# Nanobody substitutions against a Paenibacillus DNA-binding protein

The target is a DNA-binding protein from Paenibacillus, possibly a single domain of it.

Target sequence: MLVYGVNRIAKVLGCSPITVRRIISKHEDFPFNWLSDIGTFEFNTDACQEWWDTHRNVVMKKQIPTNALQQSKFAQKLGVSTRLIAIWRQRGLPAEKLTDGSVWINRRTAKQWFLEQKDERTKFYAEKI

Starting nanobody (VHH), numbered sequentially along the chain: QVQLQESGGGLVQAGGSLRLSCAASGRTDHIIIMAWFRQTPGKEREFVAAIRLRSGRTLYADSVKGRLTISRGNAKNTVSLQMNVLKPDDTAVYYCAALDVTEYGYRDYWGQGTQVTVSS

Predicted starting complex, target first:
Amino acid sequence: MLVYGVNRIAKVLGCSPITVRRIISKHEDFPFNWLSDIGTFEFNTDACQEWWDTHRNVVMKKQIPTNALQQSKFAQKLGVSTRLIAIWRQRGLPAEKLTDGSVWINRRTAKQWFLEQKDERTKFYAEKI
Amino acid sequence: QVQLQESGGGLVQAGGSLRLSCAASGRTDHIIIMAWFRQTPGKEREFVAAIRLRSGRTLYADSVKGRLTISRGNAKNTVSLQMNVLKPDDTAVYYCAALDVTEYGYRDYWGQGTQVTVSS
């Protein structure tokens, strides 16, 4: 079956239009036709579904932040509770939340945040990370 | 934000050859397809050929298969159209087009066109 436009094929595949545009821009083998006269894409739904079923894991790959630890590992490294990490996050400790809900803390920016606090107790933690 | 510059048009006798070139400049990092179209006076613009820039995969209109060849040029984001065994019916303004795609949207760009005239 043929469908037209990024929104329509995104609905068929069960992903966002942003994801479809990313696929088109990065994956030369994704099946589409560009209809320049009307400014839209044409998709065969069977061909696109087959491609999606084969490549879903690669496209949806979670991007792990560099030089960062997941919140639980960060707490373990410092010998503190995750509750204390949450308090620090409320006070401005930089953290990144990924689409799967996991929270990641960059070691370099965390070290700088600890050193910038007016509380001398946090300088101890800057040395441990 | 993308500018396309065509070159290589001109007058040629039937049976002759021409090579058109098109170079993209500006913000070109997200161009995925470049293509040629042509238009004769009083007619709608007609697709000629397209190429996927990273893979080199091509597509041709049936009317030009075997005579016209699109290829990537020596410079990045440059394409050419080799035109052989030219016929008077190939007389047209030839336009270069490019398709830009990012996760935030897509947009096509068009050149100003270059005239190809094939005399008897």
């Amino acid at each position: 079956m043929l469908v037209y436009g990024v929104n329509r094929i995104a609905k068929v595949l069960g992903c966002s239009p942003i994801t479809v545009r990313r696929i088109i821009s990065k994956h030369e083998d994704f099946p589409f036709n560009w209809l320049s006269d009307i400014g839209t894409f044409e998709f065969n739904t069977d061909a696109c579904q087959e491609w999606w079923d084969t490549h879903r894991n690669v496209v949806m790959k979670k991007q792990i932040p560099t030089n960062a630890l997941q919140q639980s590992k960060f707490a373990q490294k410092l010998g503190v509770s995750t509750r204390l990490i949450a308090i620090w996050r409320q006070r401005g400790l930089p953290a990144e939340k990924l689409t799967d809900g996991s929270v990641w803390i960059n070691r370099r920016t965390a070290k700088q945040w600890f050193l910038e606090q007016k509380d001398e107790r946090t300088k101890f933690y800057a040395e441990k990370i | 934000q993308v500018q396309l510059q065509e070159s290589g048009g001109g007058l040629v006798q039937a049976g002759g050859s021409l090579r058109l070139s098109c170079a993209a400049s500006g913000r070109t990092d997200h161009i995925i397809i470049m293509a040629w179209f042509r238009q004769t006076p009083g007619k709608e613009r007609e697709f000629v050929a397209a190429i996927r820039l990273r893979s080199g995969r091509t597509l041709y209109a049936d009317s030009v298969k075997g005579r016209l060849t699109i290829s990537r040029g020596n410079a990045k984001n440059t394409v050419s159209l080799q035109m052989n065994v030219l016929k008077p019916d190939d007389t047209a303004v030839y336009y270069c087009a490019a398709l830009d795609v990012t996760e935030y949207g897509y947009r096509d760009y068009w050149g100003q066109g270059t005239q190809v005239t094939v005399s008897s």

All structures and binding outcomes here are computer predictions, not measurements.

## Arg52Ile/Tyr106Arg

The modelled interface deteriorates relative to the starting nanobody, which is the baseline. There, CDR2 Arg52 forms a salt bridge and a hydrogen bond with target Glu28 and rests against target Phe32, while CDR3 Tyr106 lies against target Phe41. The variant removes one positive charge and puts another beside an aromatic surface. It has no reliable pose, so its new contacts are unknown.

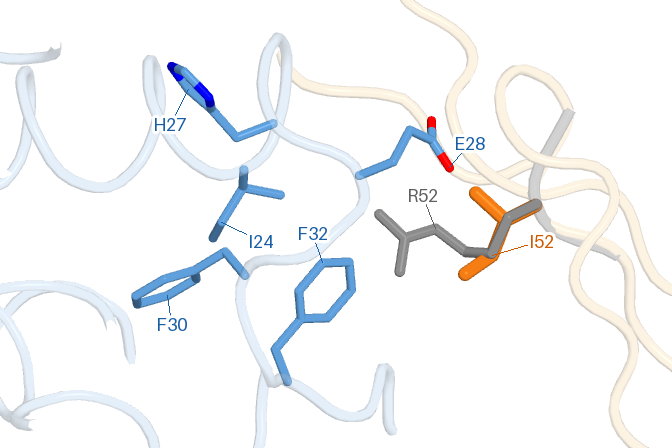
Arg52Ile overlaid on the baseline pose near target Glu28 and Phe32, with the old side chain gray, the new one orange and target residues blue. Here and below, any dashes link polar atoms that lie close in one sampled model; the description keeps to bonds found in a majority of the models.

## Ile32Leu/Arg57Phe/Tyr104Phe

This variant is expected to be a weaker binder. In the baseline, CDR1 Ile32 contacts target Ser25, while CDR2 Arg57 and CDR3 Tyr104 only graze target Glu28 and Arg21, respectively. Phe57 removes a positive charge near an acid, but without a dependable pose the cause stays open.

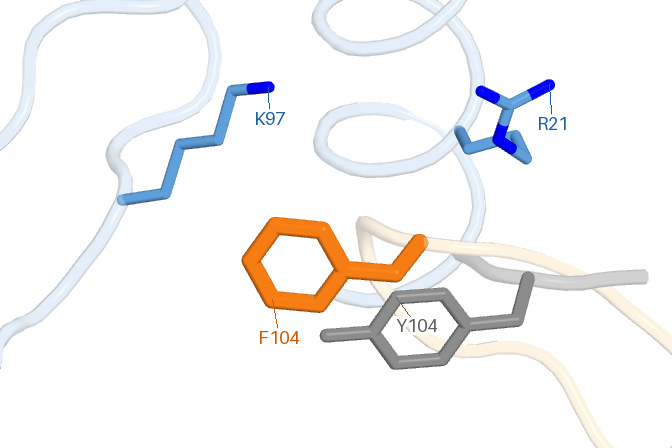
Tyr104Phe with target Arg21 and Lys97.

## Tyr106Gln

The modelled interface holds about level, and the baseline stays. Gln106 contacts target Phe41 as tyrosine does, suggesting that a ring is not essential here. Elsewhere, binder Ala35 meets target Trp34, and binder Arg52 and Arg57 gain hydrogen bonds to the backbone of target Ile24 and Glu28, respectively, without net benefit.

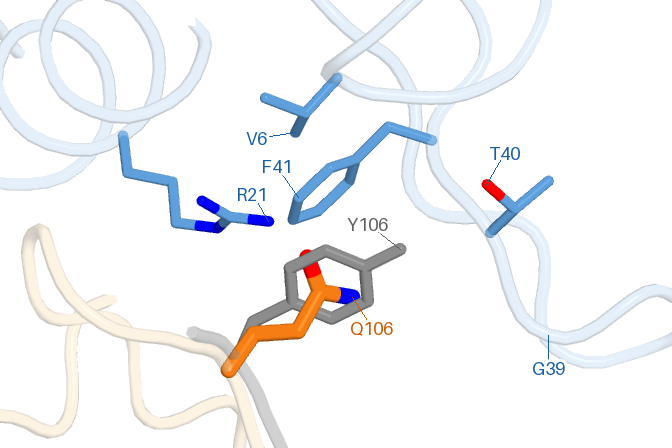
Tyr106Gln with target Val6, Arg21 and Phe41.

## Thr102Trp/Gly105Trp/Asp108Asn

With these CDR3 substitutions, the modelled interface deteriorates. Baseline Thr102 and Gly105 just brush target Arg21, and Asp108 sits against target Trp34. Two tryptophans could crowd the loop, and losing glycine restricts its backbone, but no trustworthy pose emerges to confirm this.

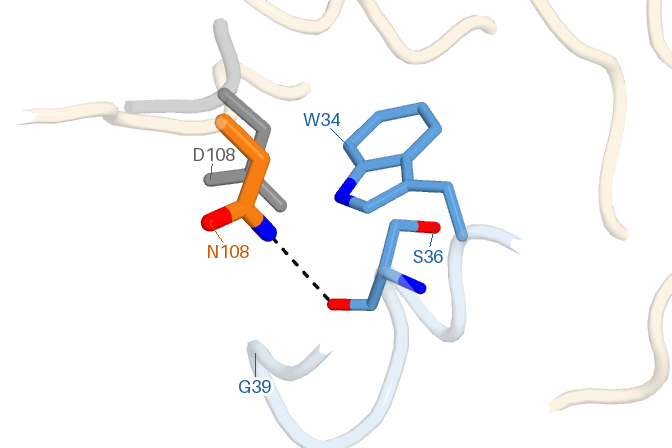
Asp108Asn with target Trp34, Ser36 and Gly39.

## Leu99Tyr/Asp108Glu

A weaker binder is expected, and its placement is uncertain. Baseline Leu99, in CDR3, nestles against Trp34 and Phe41 on the target's strands, a natural setting for a hydrophobic side chain. Tyrosine adds bulk there, while Glu108 lengthens the acid beside target Trp34. Either could be responsible.

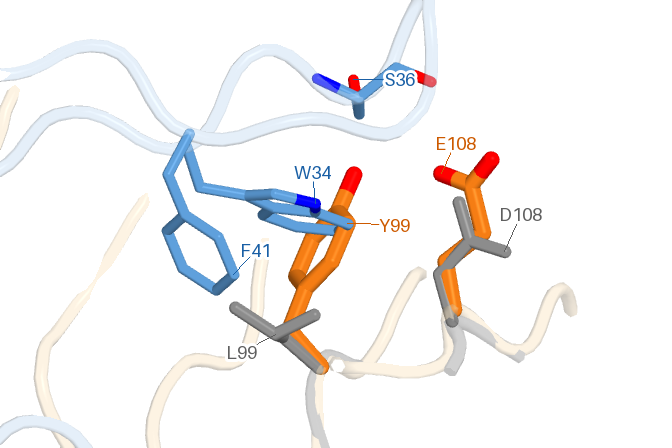
Leu99Tyr/Asp108Glu overlaid on the baseline pose, with target Trp34, Ser36 and Phe41.

## Leu99Ser/Tyr106Phe

The modelled interface deteriorates, leaving no credible pose. Both positions contact target Phe41 in the baseline. Phe106 keeps its ring, whereas Ser99 gives up most of the nonpolar surface that meets target Trp34 and Phe41. That makes serine the likelier cause, though it is not tested alone.

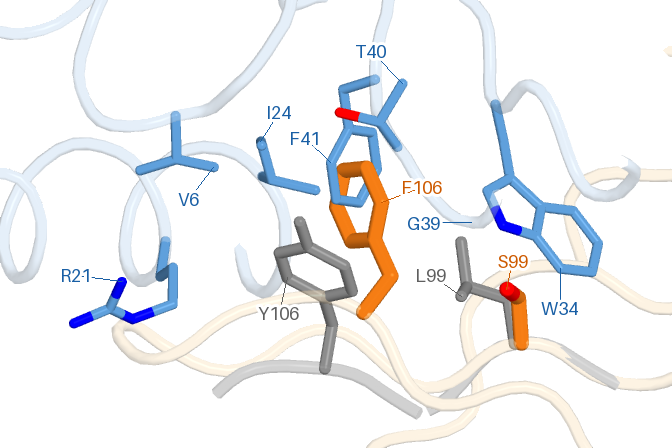
Leu99Ser/Tyr106Phe overlaid on the baseline pose, with target Val6, Trp34 and Phe41.

## Arg52Lys/Leu99Phe

This pair is expected to give a weaker binder. Lys52 keeps the charge facing target Glu28 but loses arginine's flat head group, and Phe99 stays hydrophobic but presents a wider shape to target Trp34 and Phe41. The variant cannot be placed reliably, so shape may matter as well as chemical class.

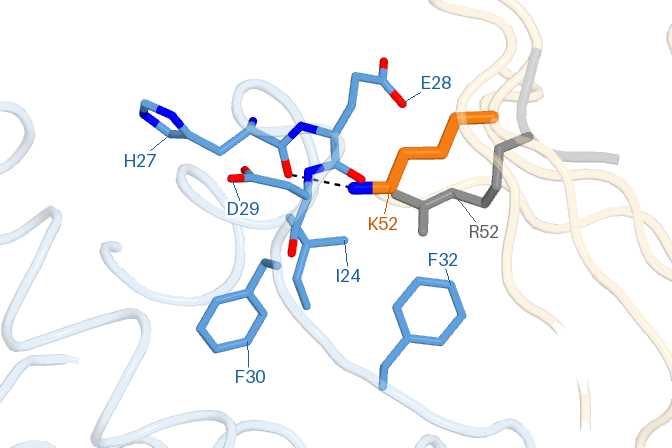
Arg52Lys with target Ile24, Glu28 and Phe32.

## Val101Tyr

On its own, Val101Tyr makes the modelled interface deteriorate. Baseline Val101, in CDR3, fits against Ile24 and Ser25 on a target helix. The variant lacks a convincing pose, and a reasonable inference is that this spot accommodates compact valine better than a large ring.

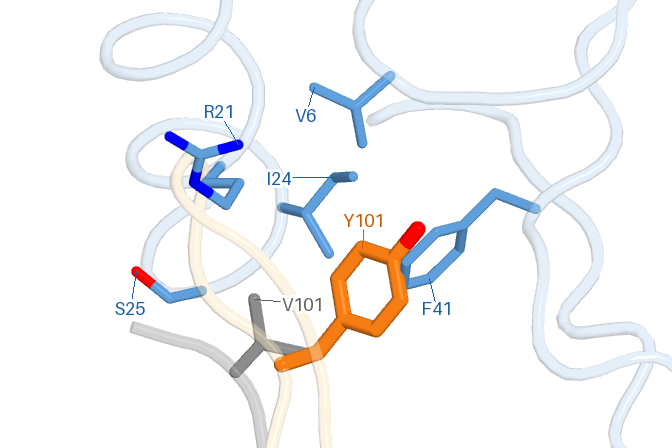
Val101Tyr overlaid on the baseline pose, with target Arg21, Ile24 and Ser25.

## Arg54His/Glu103Asn/Tyr104Gln

The expectation is a weaker binder, with no well-defined pose. In the baseline, CDR2 Arg54 hydrogen-bonds to the backbone of target Ser25 and Lys26. CDR3 Glu103 forms a salt bridge with target Arg22 and a backbone hydrogen bond with target Arg21, which Tyr104 only skims. Histidine has less reach and asparagine cannot form the salt bridge, so both are plausible causes.

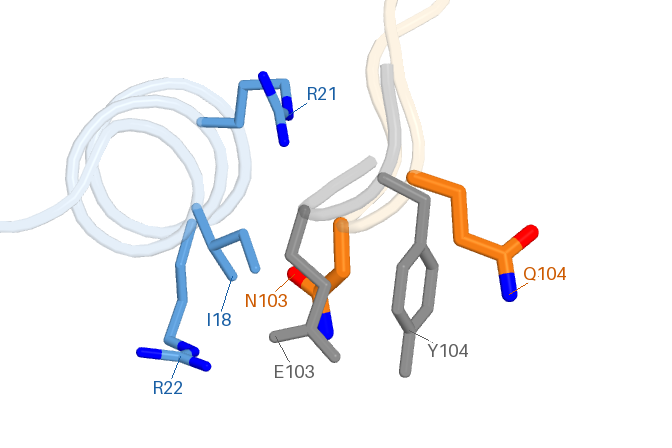
Glu103Asn/Tyr104Gln with target Ile18, Arg21 and Arg22.

## Ser55Thr/Leu99Arg

Here the modelled interface deteriorates and the pose is unresolved. Baseline Ser55, in CDR2, hydrogen-bonds to target Glu28, and threonine keeps the hydroxyl while adding a methyl. Arg99 is the more drastic change, replacing the leucine against target Trp34 and Phe41 with a long, charged side chain, but the effects cannot be separated.

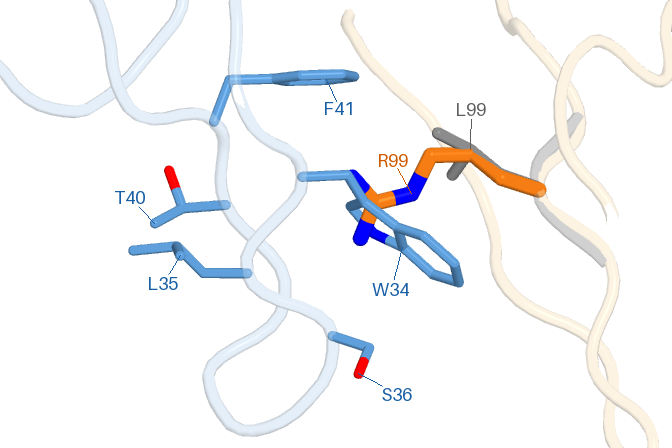
Leu99Arg overlaid on the baseline pose, with target Trp34, Ser36 and Phe41.

## Thr102Ser/Tyr106Pro

The variant is expected to be a weaker binder and has no reliable placement. Ser102 trims a residue that scarcely reaches target Arg21. Pro106 removes the ring that meets target Phe41 and constrains the CDR3 backbone, which seems the more probable disruption.

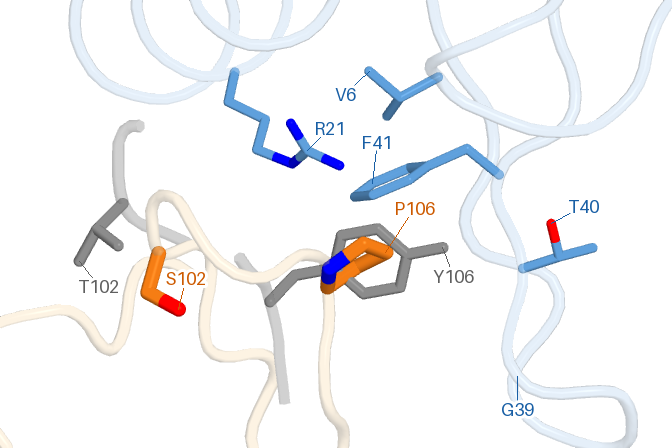
Thr102Ser/Tyr106Pro with target Val6, Arg21 and Phe41.

## Arg52Phe/Tyr106Pro/Asp108Glu

The modelled interface deteriorates, so the starting nanobody remains the baseline. Phe52 gives up arginine's polar bonds to target Glu28, while Pro106 and Glu108 alter the residues facing target Phe41 and Trp34. With three changes and no dependable pose, none can be singled out.

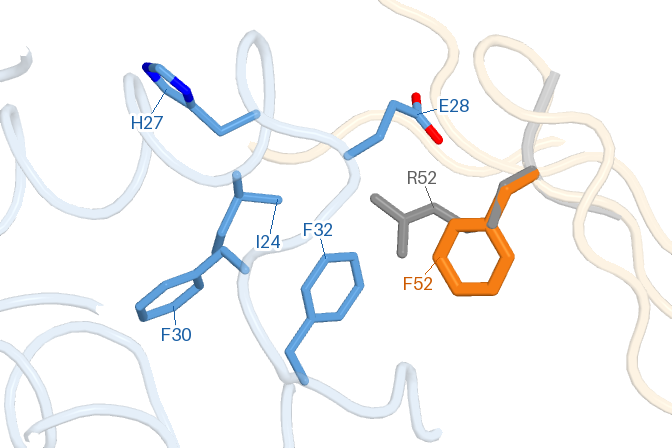
Arg52Phe overlaid on the baseline pose, with target Ile24, Glu28 and Phe32.

## Asp108Gln

The modelled interface improves, and this variant becomes the baseline. Gln108 keeps aspartate's contact with target Trp34 and also reaches target Ser36. A longer, neutral amide probably suits this uncharged surface better than a short acid. Asn108 and Glu108 each offer only one of those features, but their companion substitutions prevent a fair comparison.

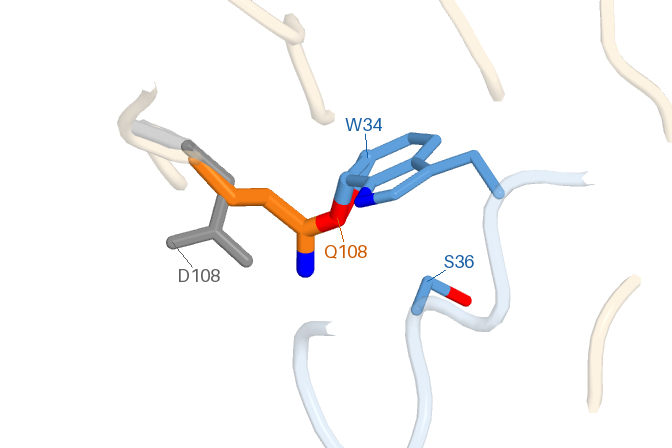
Asp108Gln with target Trp34 and Ser36, the previous binder overlaid on the new pose.

## Ile33Gln/Thr102Ser/Tyr104Phe

This variant is expected to be a stronger binder and is carried forward as the baseline. In CDR1, Ile33's contact with target Phe32 gives way to a glancing one between Gln33 and target Trp34. Ser102 brushes target Ser25 as well as Arg21. Tyr104 lies against target Arg108 in the previous baseline, whereas Phe104 only grazes target Arg21.

These local changes hardly explain the gain. Elsewhere, binder Gln108 loses target Ser36, but binder Leu53, Arg54 and Ser55 all gain backbone hydrogen bonds with target Glu28. Better seating of CDR2 may be the reason, though no single substitution can take the credit.

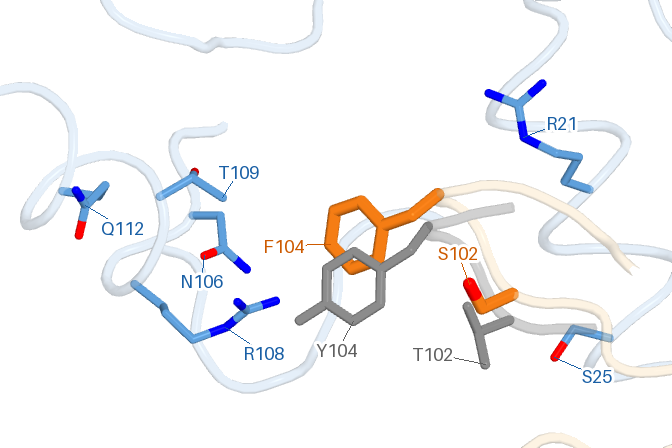
Thr102Ser/Tyr104Phe with target Arg21, Ser25 and Arg108.

## Ser55Val/Tyr106Gln

The modelled interface deteriorates, and neither substitution is kept. Val55 retains the backbone hydrogen bond with target Glu28, but nonpolar contact replaces serine's side-chain hydrogen bond. Baseline Tyr106 now touches target Val6, Trp34 and Phe41, and Gln106 loses Val6. Tyr106Gln alone makes little difference on the starting nanobody, which points toward the missing hydroxyl at 55, although the context has changed.

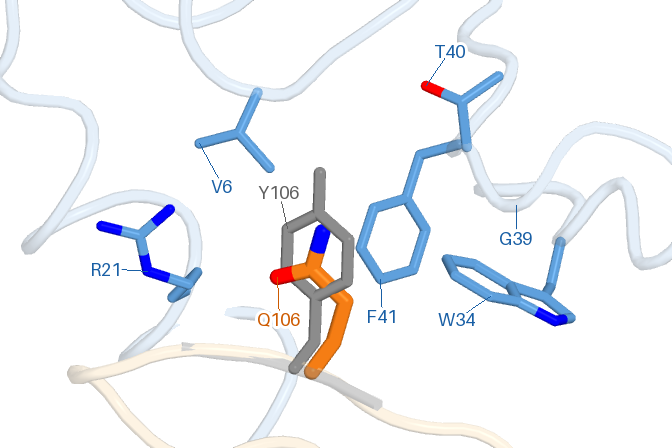
Tyr106Gln with target Val6, Trp34 and Phe41.

## Arg52Phe/Leu53Val

These CDR2 substitutions are expected to make a stronger binder, and both are kept. In this baseline, Arg52 contacts target Phe32 and hydrogen-bonds to the backbone of target Glu28 and Phe32, with no salt bridge. Phe52 instead lies against both residues, and Val53 loses leucine's backbone hydrogen bond, only skimming target Glu28. Binder Arg57 gains a hydrogen bond to that residue's backbone, while binder Val101 loses its backbone bond with target Ser25.

Aromatic contact with target Phe32 may pay off once the rest of CDR2 holds target Glu28. Phe52 also appears in an earlier, unfavorable combination, so its value may depend on context, and Val53 may contribute.

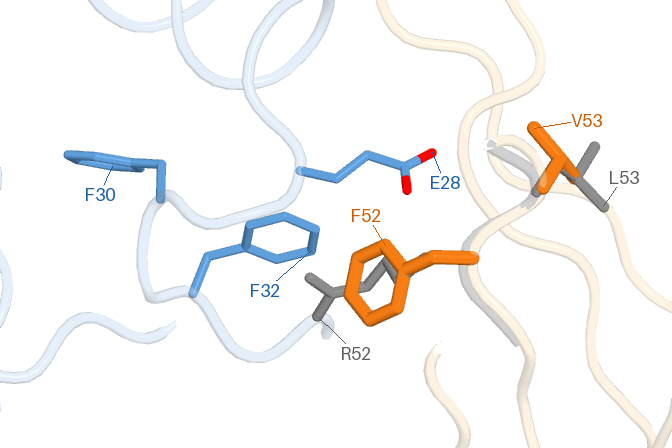
Arg52Phe/Leu53Val with target Glu28, Phe30 and Phe32.

## The final design

The best design is Ile33Gln/Arg52Phe/Leu53Val/Thr102Ser/Tyr104Phe/Asp108Gln. It is expected to be a far stronger binder than the starting nanobody, although its modelled interface carries only moderate confidence.

Final sequence: QVQLQESGGGLVQAGGSLRLSCAASGRTDHIIQMAWFRQTPGKEREFVAAIFVRSGRTLYADSVKGRLTISRGNAKNTVSLQMNVLKPDDTAVYYCAALDVSEFGYRQYWGQGTQVTVSS

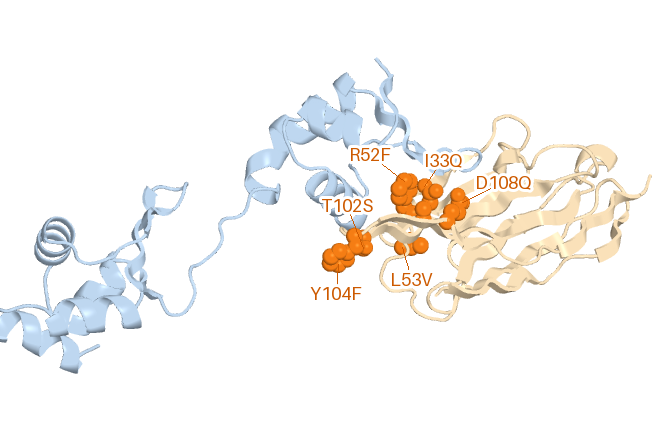
The final complex, with the target pale blue, the binder pale orange and side chains that differ from the start as orange spheres.

## What this target wants from a binder

On the target's strands, the predictions favor binder Leu99 and Tyr106 against Trp34 and Phe41, with framework Phe37 against target Ser36. They also favor neutral Gln108, which hydrogen-bonds to target Trp34 in the final model and is the only gain isolated to one substitution.

Along the target helix, they favor compact hydrophobic residues, binder Val101 against Ile24 and Ser25 and binder Ile32 against Ser25. Acidic binder Glu103 complements target Arg22.

At the target's Glu28 loop, the favored arrangement is a hydrogen-bond network from binder Arg54, Arg57 and the small hydroxyl-bearing Ser55, with binder Phe52 against target Phe32. A salt bridge from position 52 appears dispensable.

The clearest thing to avoid is tyrosine at binder position 101. The predictions also disfavor every variant that replaces Leu99 or Ser55, removes the Glu103 charge, puts proline at 106 or adds tryptophans at 102 and 105. Those warnings come from combined substitutions and are less certain, since Phe52, Ser102 and Phe104 each appear in a weaker variant as well as in the best design.